Tuning a minibinder against a Fibrobacter DUF3887 domain-containing protein

The surface this binder covers on its target, a DUF3887 domain-containing protein from Fibrobacter, consists mainly of a helical face, a neighbouring strand and a short stretch of loop. The binder, 63 residues long, meets it chiefly with two helices and an N-terminal strand.

Target sequence: MKFLRSLLYVLLMAFVCHAGEVADKQMDKVEKFLKKSKYKEAATALLDYGLNMADEQKVVGVTQYAGYFEKFVKQHGKVLNHTKLRTRRLSKAYDETVYQINCEKSAWLIVIKEYVSPNGKSEFSELRVLTEEDVFKYYDKK

Starting binder sequence: FYFSFSSMKEYTKIVKRIAKKFGVTKEEVTRIAVNNIDFDDITFEELEEKLEKLVKEYKEERA

Every structure and outcome here comes from computation, and none from an experiment. Each variant mutates the template, meaning the best binder so far. Residues belong to the binder unless marked as the target's.

The starting design rests F5, in its first helix, against target M53. Does F5P weaken or strengthen the predicted grip on the target?

Result: It strengthens it, and F5P enters the template. P5 lies against target F124 and S125, while K16 loses its packing with target E56. Proline often suits the start of a helix, and its compact ring may fit better beside the target strand.

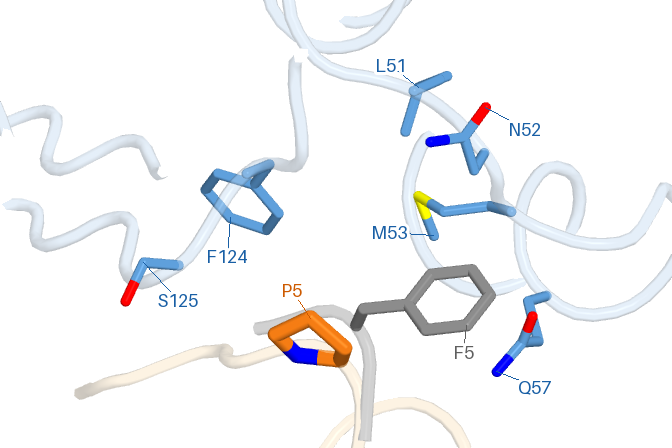
F5P near target M53, F124 and S125, with the old side chain gray, the new one orange and target residues blue. Each close-up shows one of several predicted models, with close polar atoms joined by dashes; the text counts only contacts that most of the models share.

F1 contacts target Q64, Y65 and Y68; M8 contacts target M53, V60 and G61; and T12 contacts target E56 and Q57. Is predicted binding preserved, improved or reduced following F1I/M8R/T12G?

Result: Greatly reduced, and the template stays. The binder can no longer be placed reliably. Losing an aromatic ring, putting a charge against a nonpolar patch and loosening a helix with glycine could each contribute, but their effects cannot be separated.

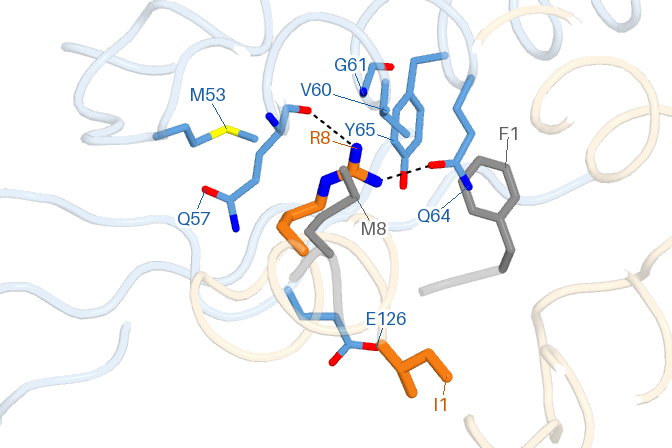
M8R and F1I with target M53, V60, G61, Q64 and Y65.

V34, in the second helix, sits against target Q64, G67 and Y68, and its backbone hydrogen-bonds to target K71. What does V34A do to binding?

Result: It weakens predicted binding, so valine stays. The binder's position becomes uncertain. Target G67 has no side chain, and valine probably fills the space above it in a way that alanine cannot.

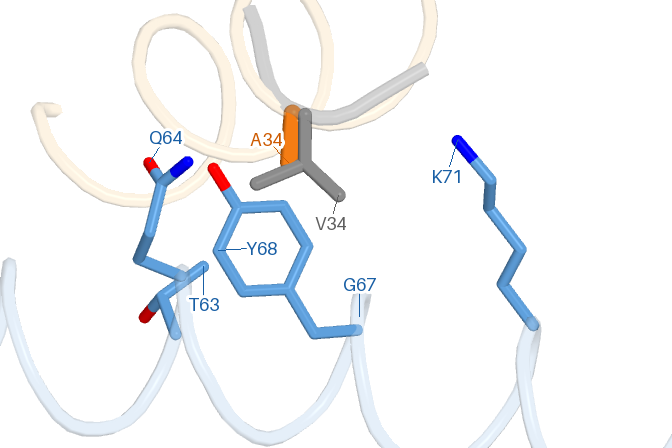
V34A with target Q64, G67, Y68 and K71.

F1W enlarges the strand residue that lies against target Q64, Y65 and Y68. Compared with the template, does this version bind better?

Result: No, predicted binding is on a par, and F1 remains. W1 only grazes target Y65, Y68, R128 and V129. K16 and K26 gain contact with target E56 and V60 respectively, while M8 loses target V60, so gains and losses may cancel.

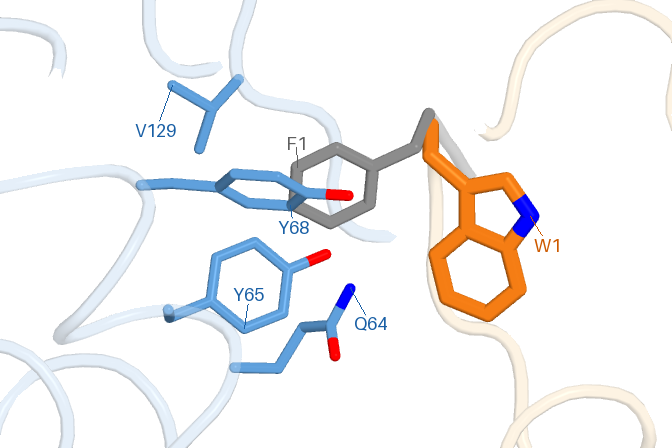
F1W with target Q64, Y65, Y68 and V129.

K26, in the second helix, makes only glancing contact with target E56 and V60. Does K26L loosen or tighten the modelled grip?

Result: It tightens it, and K26L joins the template. L26 settles against target E56 and K16 regains its packing there, although M8 loses target V60. Leucine favors helices and may offer a firmer surface than the flexible lysine.

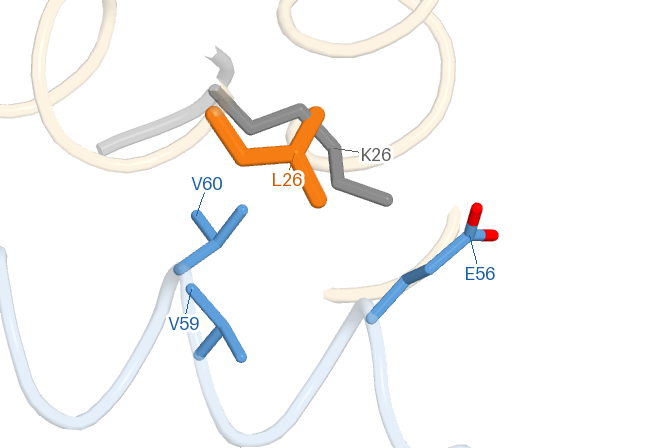
K26L with target E56, V59 and V60.

S4, in the loop after the strand, just brushes target S125. Is binding preserved, improved or reduced following S4T?

Result: Preserved in the prediction, and the template is unchanged. T4 contacts target E126, but the added methyl group seems to bring little by itself.

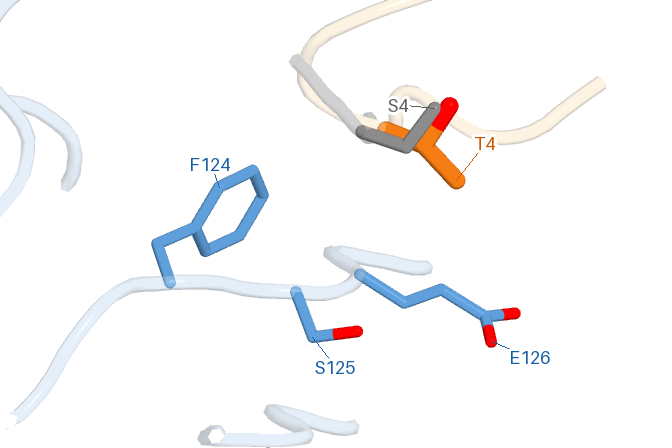
S4T with target F124, S125 and E126.

M8 covers target G61, T30 meets target V60, T63 and Q64, and R31 skims target T63. What does M8L/T30V/R31Q do to binding?

Result: Nothing notable; predicted binding holds steady, and the set is not adopted. L8 lightly touches target M53, Q57, V60 and G61, V30 and Q31 keep their predecessors' contacts, and L26 gains target V59. Similar side-chain sizes may explain the tolerance.

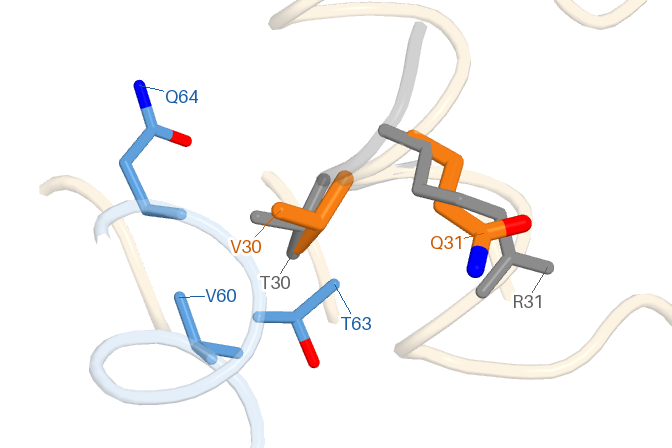
T30V and R31Q with target V60, T63 and Q64.

On the strand, Y2 lies across target E126 and R128, hydrogen-bonding to the latter. Does the Y2P version improve on the template?

Result: No, computed binding is level, so Y2 stays. P2 keeps only the packing with target R128, and M8 regains target V60. The tyrosine's hydrogen bond appears dispensable.

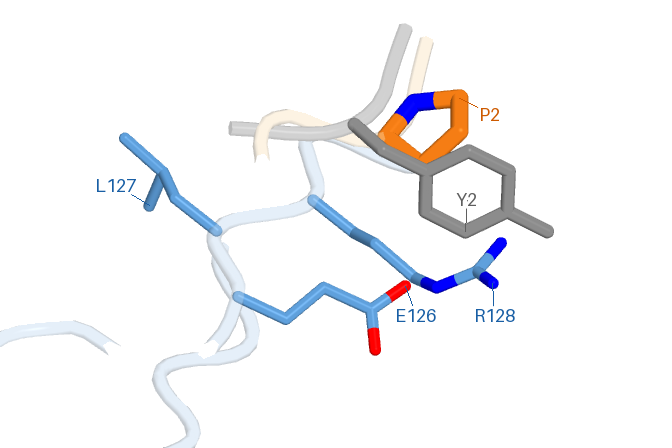
Y2P with target E126, L127 and R128.

F3 nestles among target L47, M53, Y65 and L127, and shares a backbone hydrogen bond with that last residue. Does F3W weaken or strengthen the grip?

Result: Neither; the predicted grip is essentially unchanged, and F3 is retained. W3 trades target L47 for target L51, F124 and E126, keeping the other contacts and the backbone bond, while M8 picks up target V60. The site seems to accept either aromatic ring.

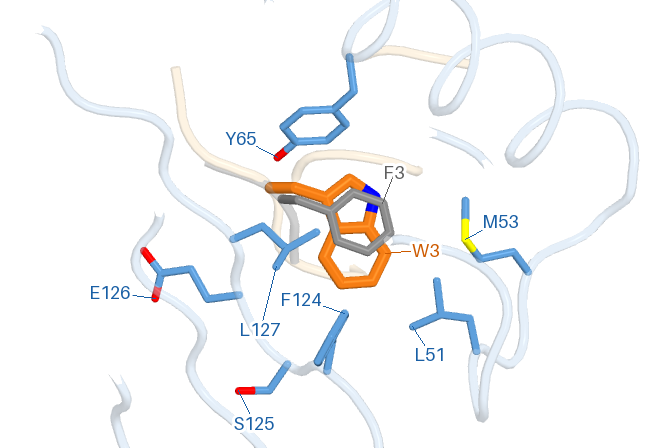
F3W with target L51, M53, Y65, F124 and L127.

Y2H puts a smaller ring where tyrosine touches target E126 and hydrogen-bonds to target R128. Is modelled binding preserved, improved or reduced?

Result: Preserved, with no change of template. H2 touches both target residues without the hydrogen bond. Together with Y2P, this suggests a permissive position.

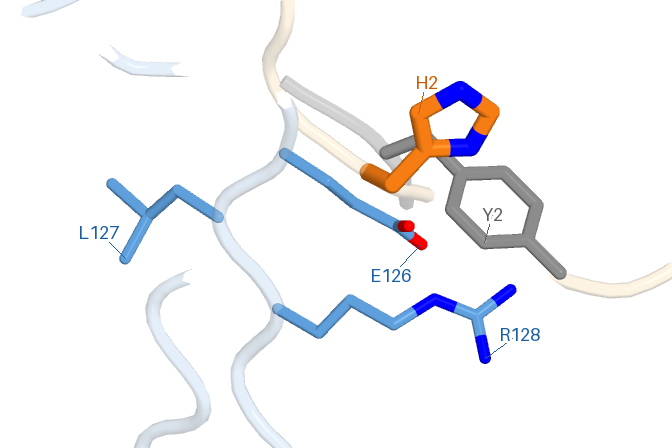
Y2H with target E126, L127 and R128.

E27, in the second helix, forms a salt bridge with target K40 and leans on target V59. What does E27N do to binding?

Result: It weakens predicted binding, so E27 stays. N27 hydrogen-bonds to target T63 instead. The shorter, neutral side chain probably cannot make up for the lost charge pair and packing.

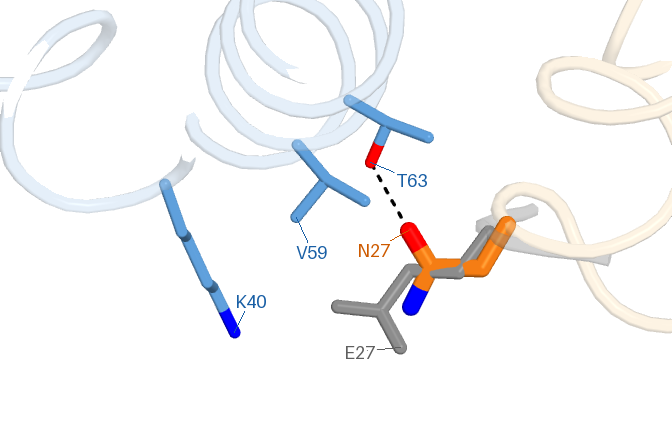
E27N with target K40, V59 and T63.

K16, in the first helix, lies against target E56 and forms a salt bridge with it. Does the K16N version bind better than the template?

Result: No, predicted binding is comparable, and lysine remains. N16 has no lasting contact with the target, while L26 gains target V59. This salt bridge may be worth little, as is common for charge pairs exposed to water.

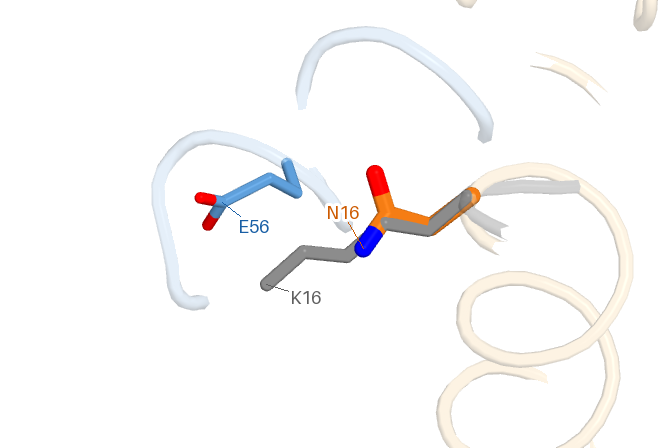
K16N with target E56.

K16L replaces the same partner of target E56 with a nonpolar side chain. Does it weaken or strengthen the grip?

Result: Neither; the computed grip is much the same, and the template stands. L16 also makes no stable target contact, and L26 again reaches target V59. Both substitutions suggest that this position need not be charged.

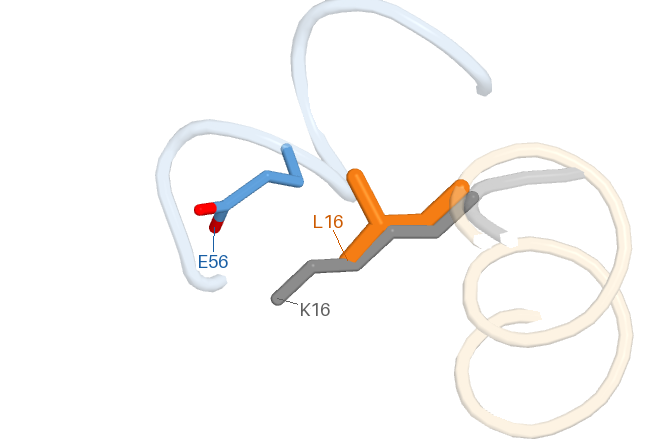
K16L with target E56.

S4 and K9 lightly touch target S125 and Q57 respectively, and M8 rests on target G61. Is binding preserved, improved or reduced following S4T/M8L/K9R?

Result: Improved in the prediction, and all three mutations enter the template. T4 presses against target S125 and L8 against target Q57 and G61, while R9 only grazes target Q57. Small packing gains may add up. S4T alone and M8L in another set changed little, but K9R is not isolated, so no single mutation earns the credit.

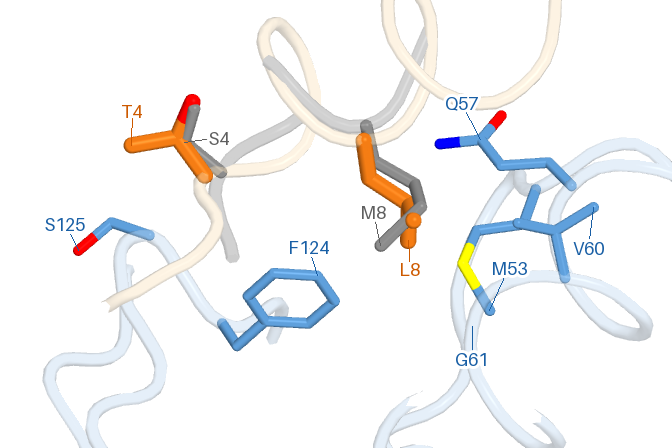
M8L and S4T with target M53, Q57, G61 and S125.

F39, in a loop, rests against target Q64. What does F39M do to binding?

Result: Very little; predicted binding holds, and F39 stays. M39 skims target Q64 and Y68, F1 gains a backbone hydrogen bond with target V129, and R31 comes near the similarly charged target K40. The ring at position 39 seems not to be essential.

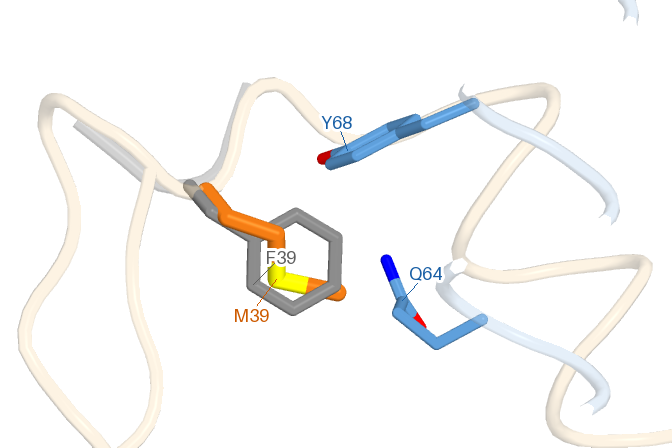
F39M with target Q64 and Y68.

K13, in the first helix, has no persistent contact with the target. Does reversing its charge with K13E give better binding than the template?

Result: Yes, predicted binding improves, and K13E is carried forward. E13 makes no steady contact either. The backbone bond from F1 to target V129 and the approach of R31 to target K40 appear, but both also accompany F39M, so the contacts do not explain the gain.

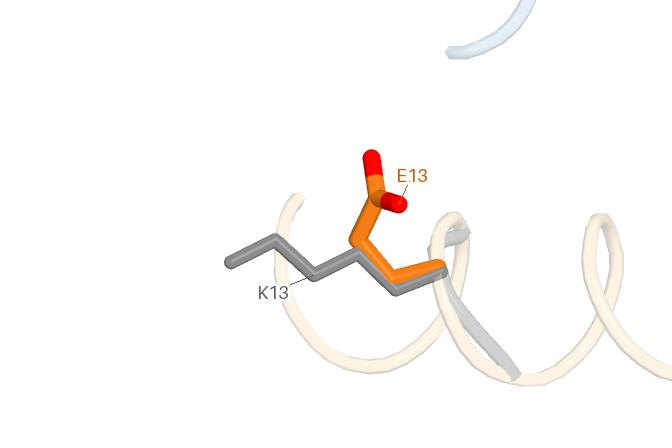
K13E, with no target residue close enough to be drawn.

Y11 touches target V60 and hydrogen-bonds to target Q64, T30 meets target T63 and Q64, and the loop residue I42 has no regular target contact. Does Y11F/T30V/I42T weaken or strengthen the predicted grip?

Result: It weakens it greatly, and the set is dropped. F11 keeps its packing but lacks the hydrogen bond, V30 adds target V60, and T42 stays out of contact. F1 loses target Q64, F3 loses a backbone hydrogen bond to target Y65, T4 shifts from target S125 to E126, and L26 and E27 gain target V59. Removing hydroxyl groups beside target Q64 may be costly, or I42T may disturb the binder's own fold.

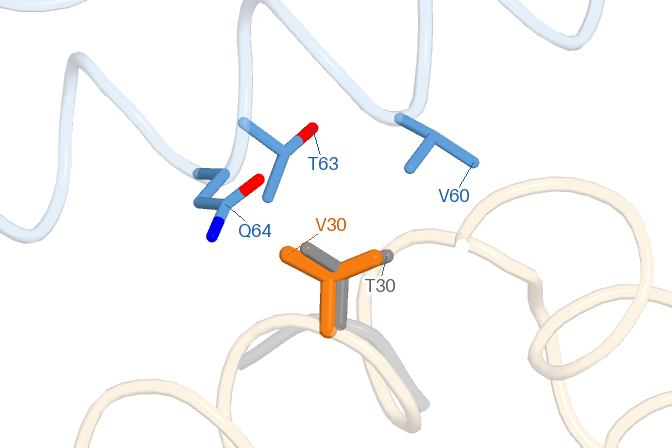
T30V, from Y11F/T30V/I42T, with target V60, T63 and Q64.

T30V alone swaps a hydroxyl for a methyl group where threonine meets target T63 and Q64. Is binding preserved, improved or reduced?

Result: Preserved, as modelled, and T30 stays. V30 again adds target V60, and L26 and E27 gain target V59. Valine's similar shape seems sufficient, so the preceding loss probably involves Y11F, I42T or the combination.

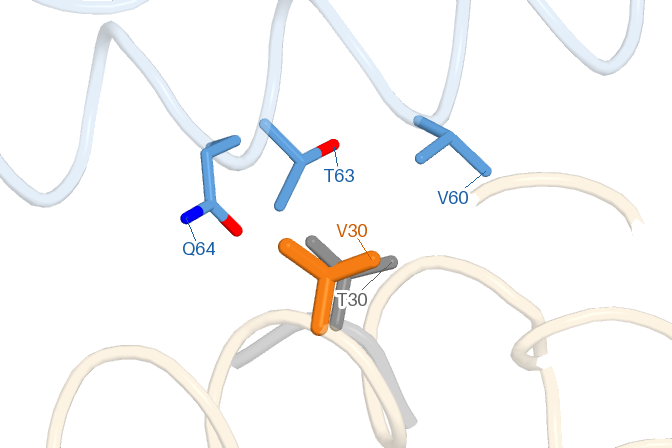
T30V with target V60, T63 and Q64.

The best design carries S4T/F5P/M8L/K9R/K13E/K26L. Its interface is confidently modelled, and it is predicted to bind far better than the starting design.

Final binder sequence: FYFTPSSLREYTEIVKRIAKKFGVTLEEVTRIAVNNIDFDDITFEELEEKLEKLVKEYKEERA

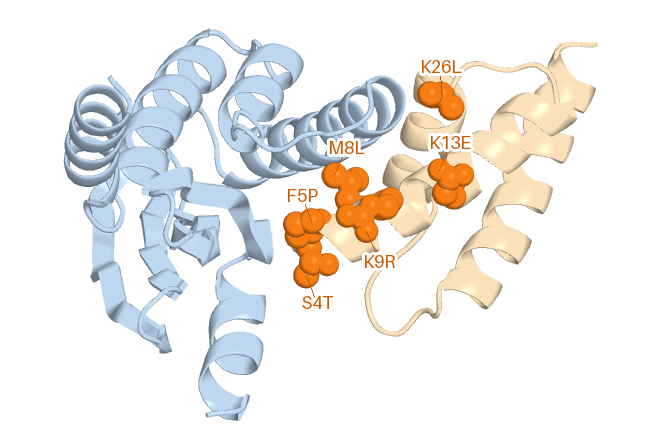
The whole final complex, with the target pale blue, the binder pale orange and the side chains that differ from the start as orange spheres.

For this target, the predictions favor a binder strand whose backbone pairs with target L127 and V129, with aromatic rings at positions 1 and 3 beside target Y65. Tryptophan offers no advantage over phenylalanine at either. Along the helices they favor proline at 5 against target F124 and S125, leucine at 26 by target E56 and V60, glutamate at 27 paired with target K40, and valine at 34 over target G67. T4, L8 and R9 are favored as a group, and E13 for reasons the contacts do not reveal. Positions 2, 16, 30 and 39 tolerate the substitutions tried.

The predictions argue against shrinking V34 to alanine or replacing E27 with asparagine. They strongly disfavor F1I/M8R/T12G and Y11F/T30V/I42T as sets, so the cautious choice is to keep position 1 aromatic and position 8 nonpolar, retain T12 and I42, and preserve the hydrogen bond from Y11 to target Q64.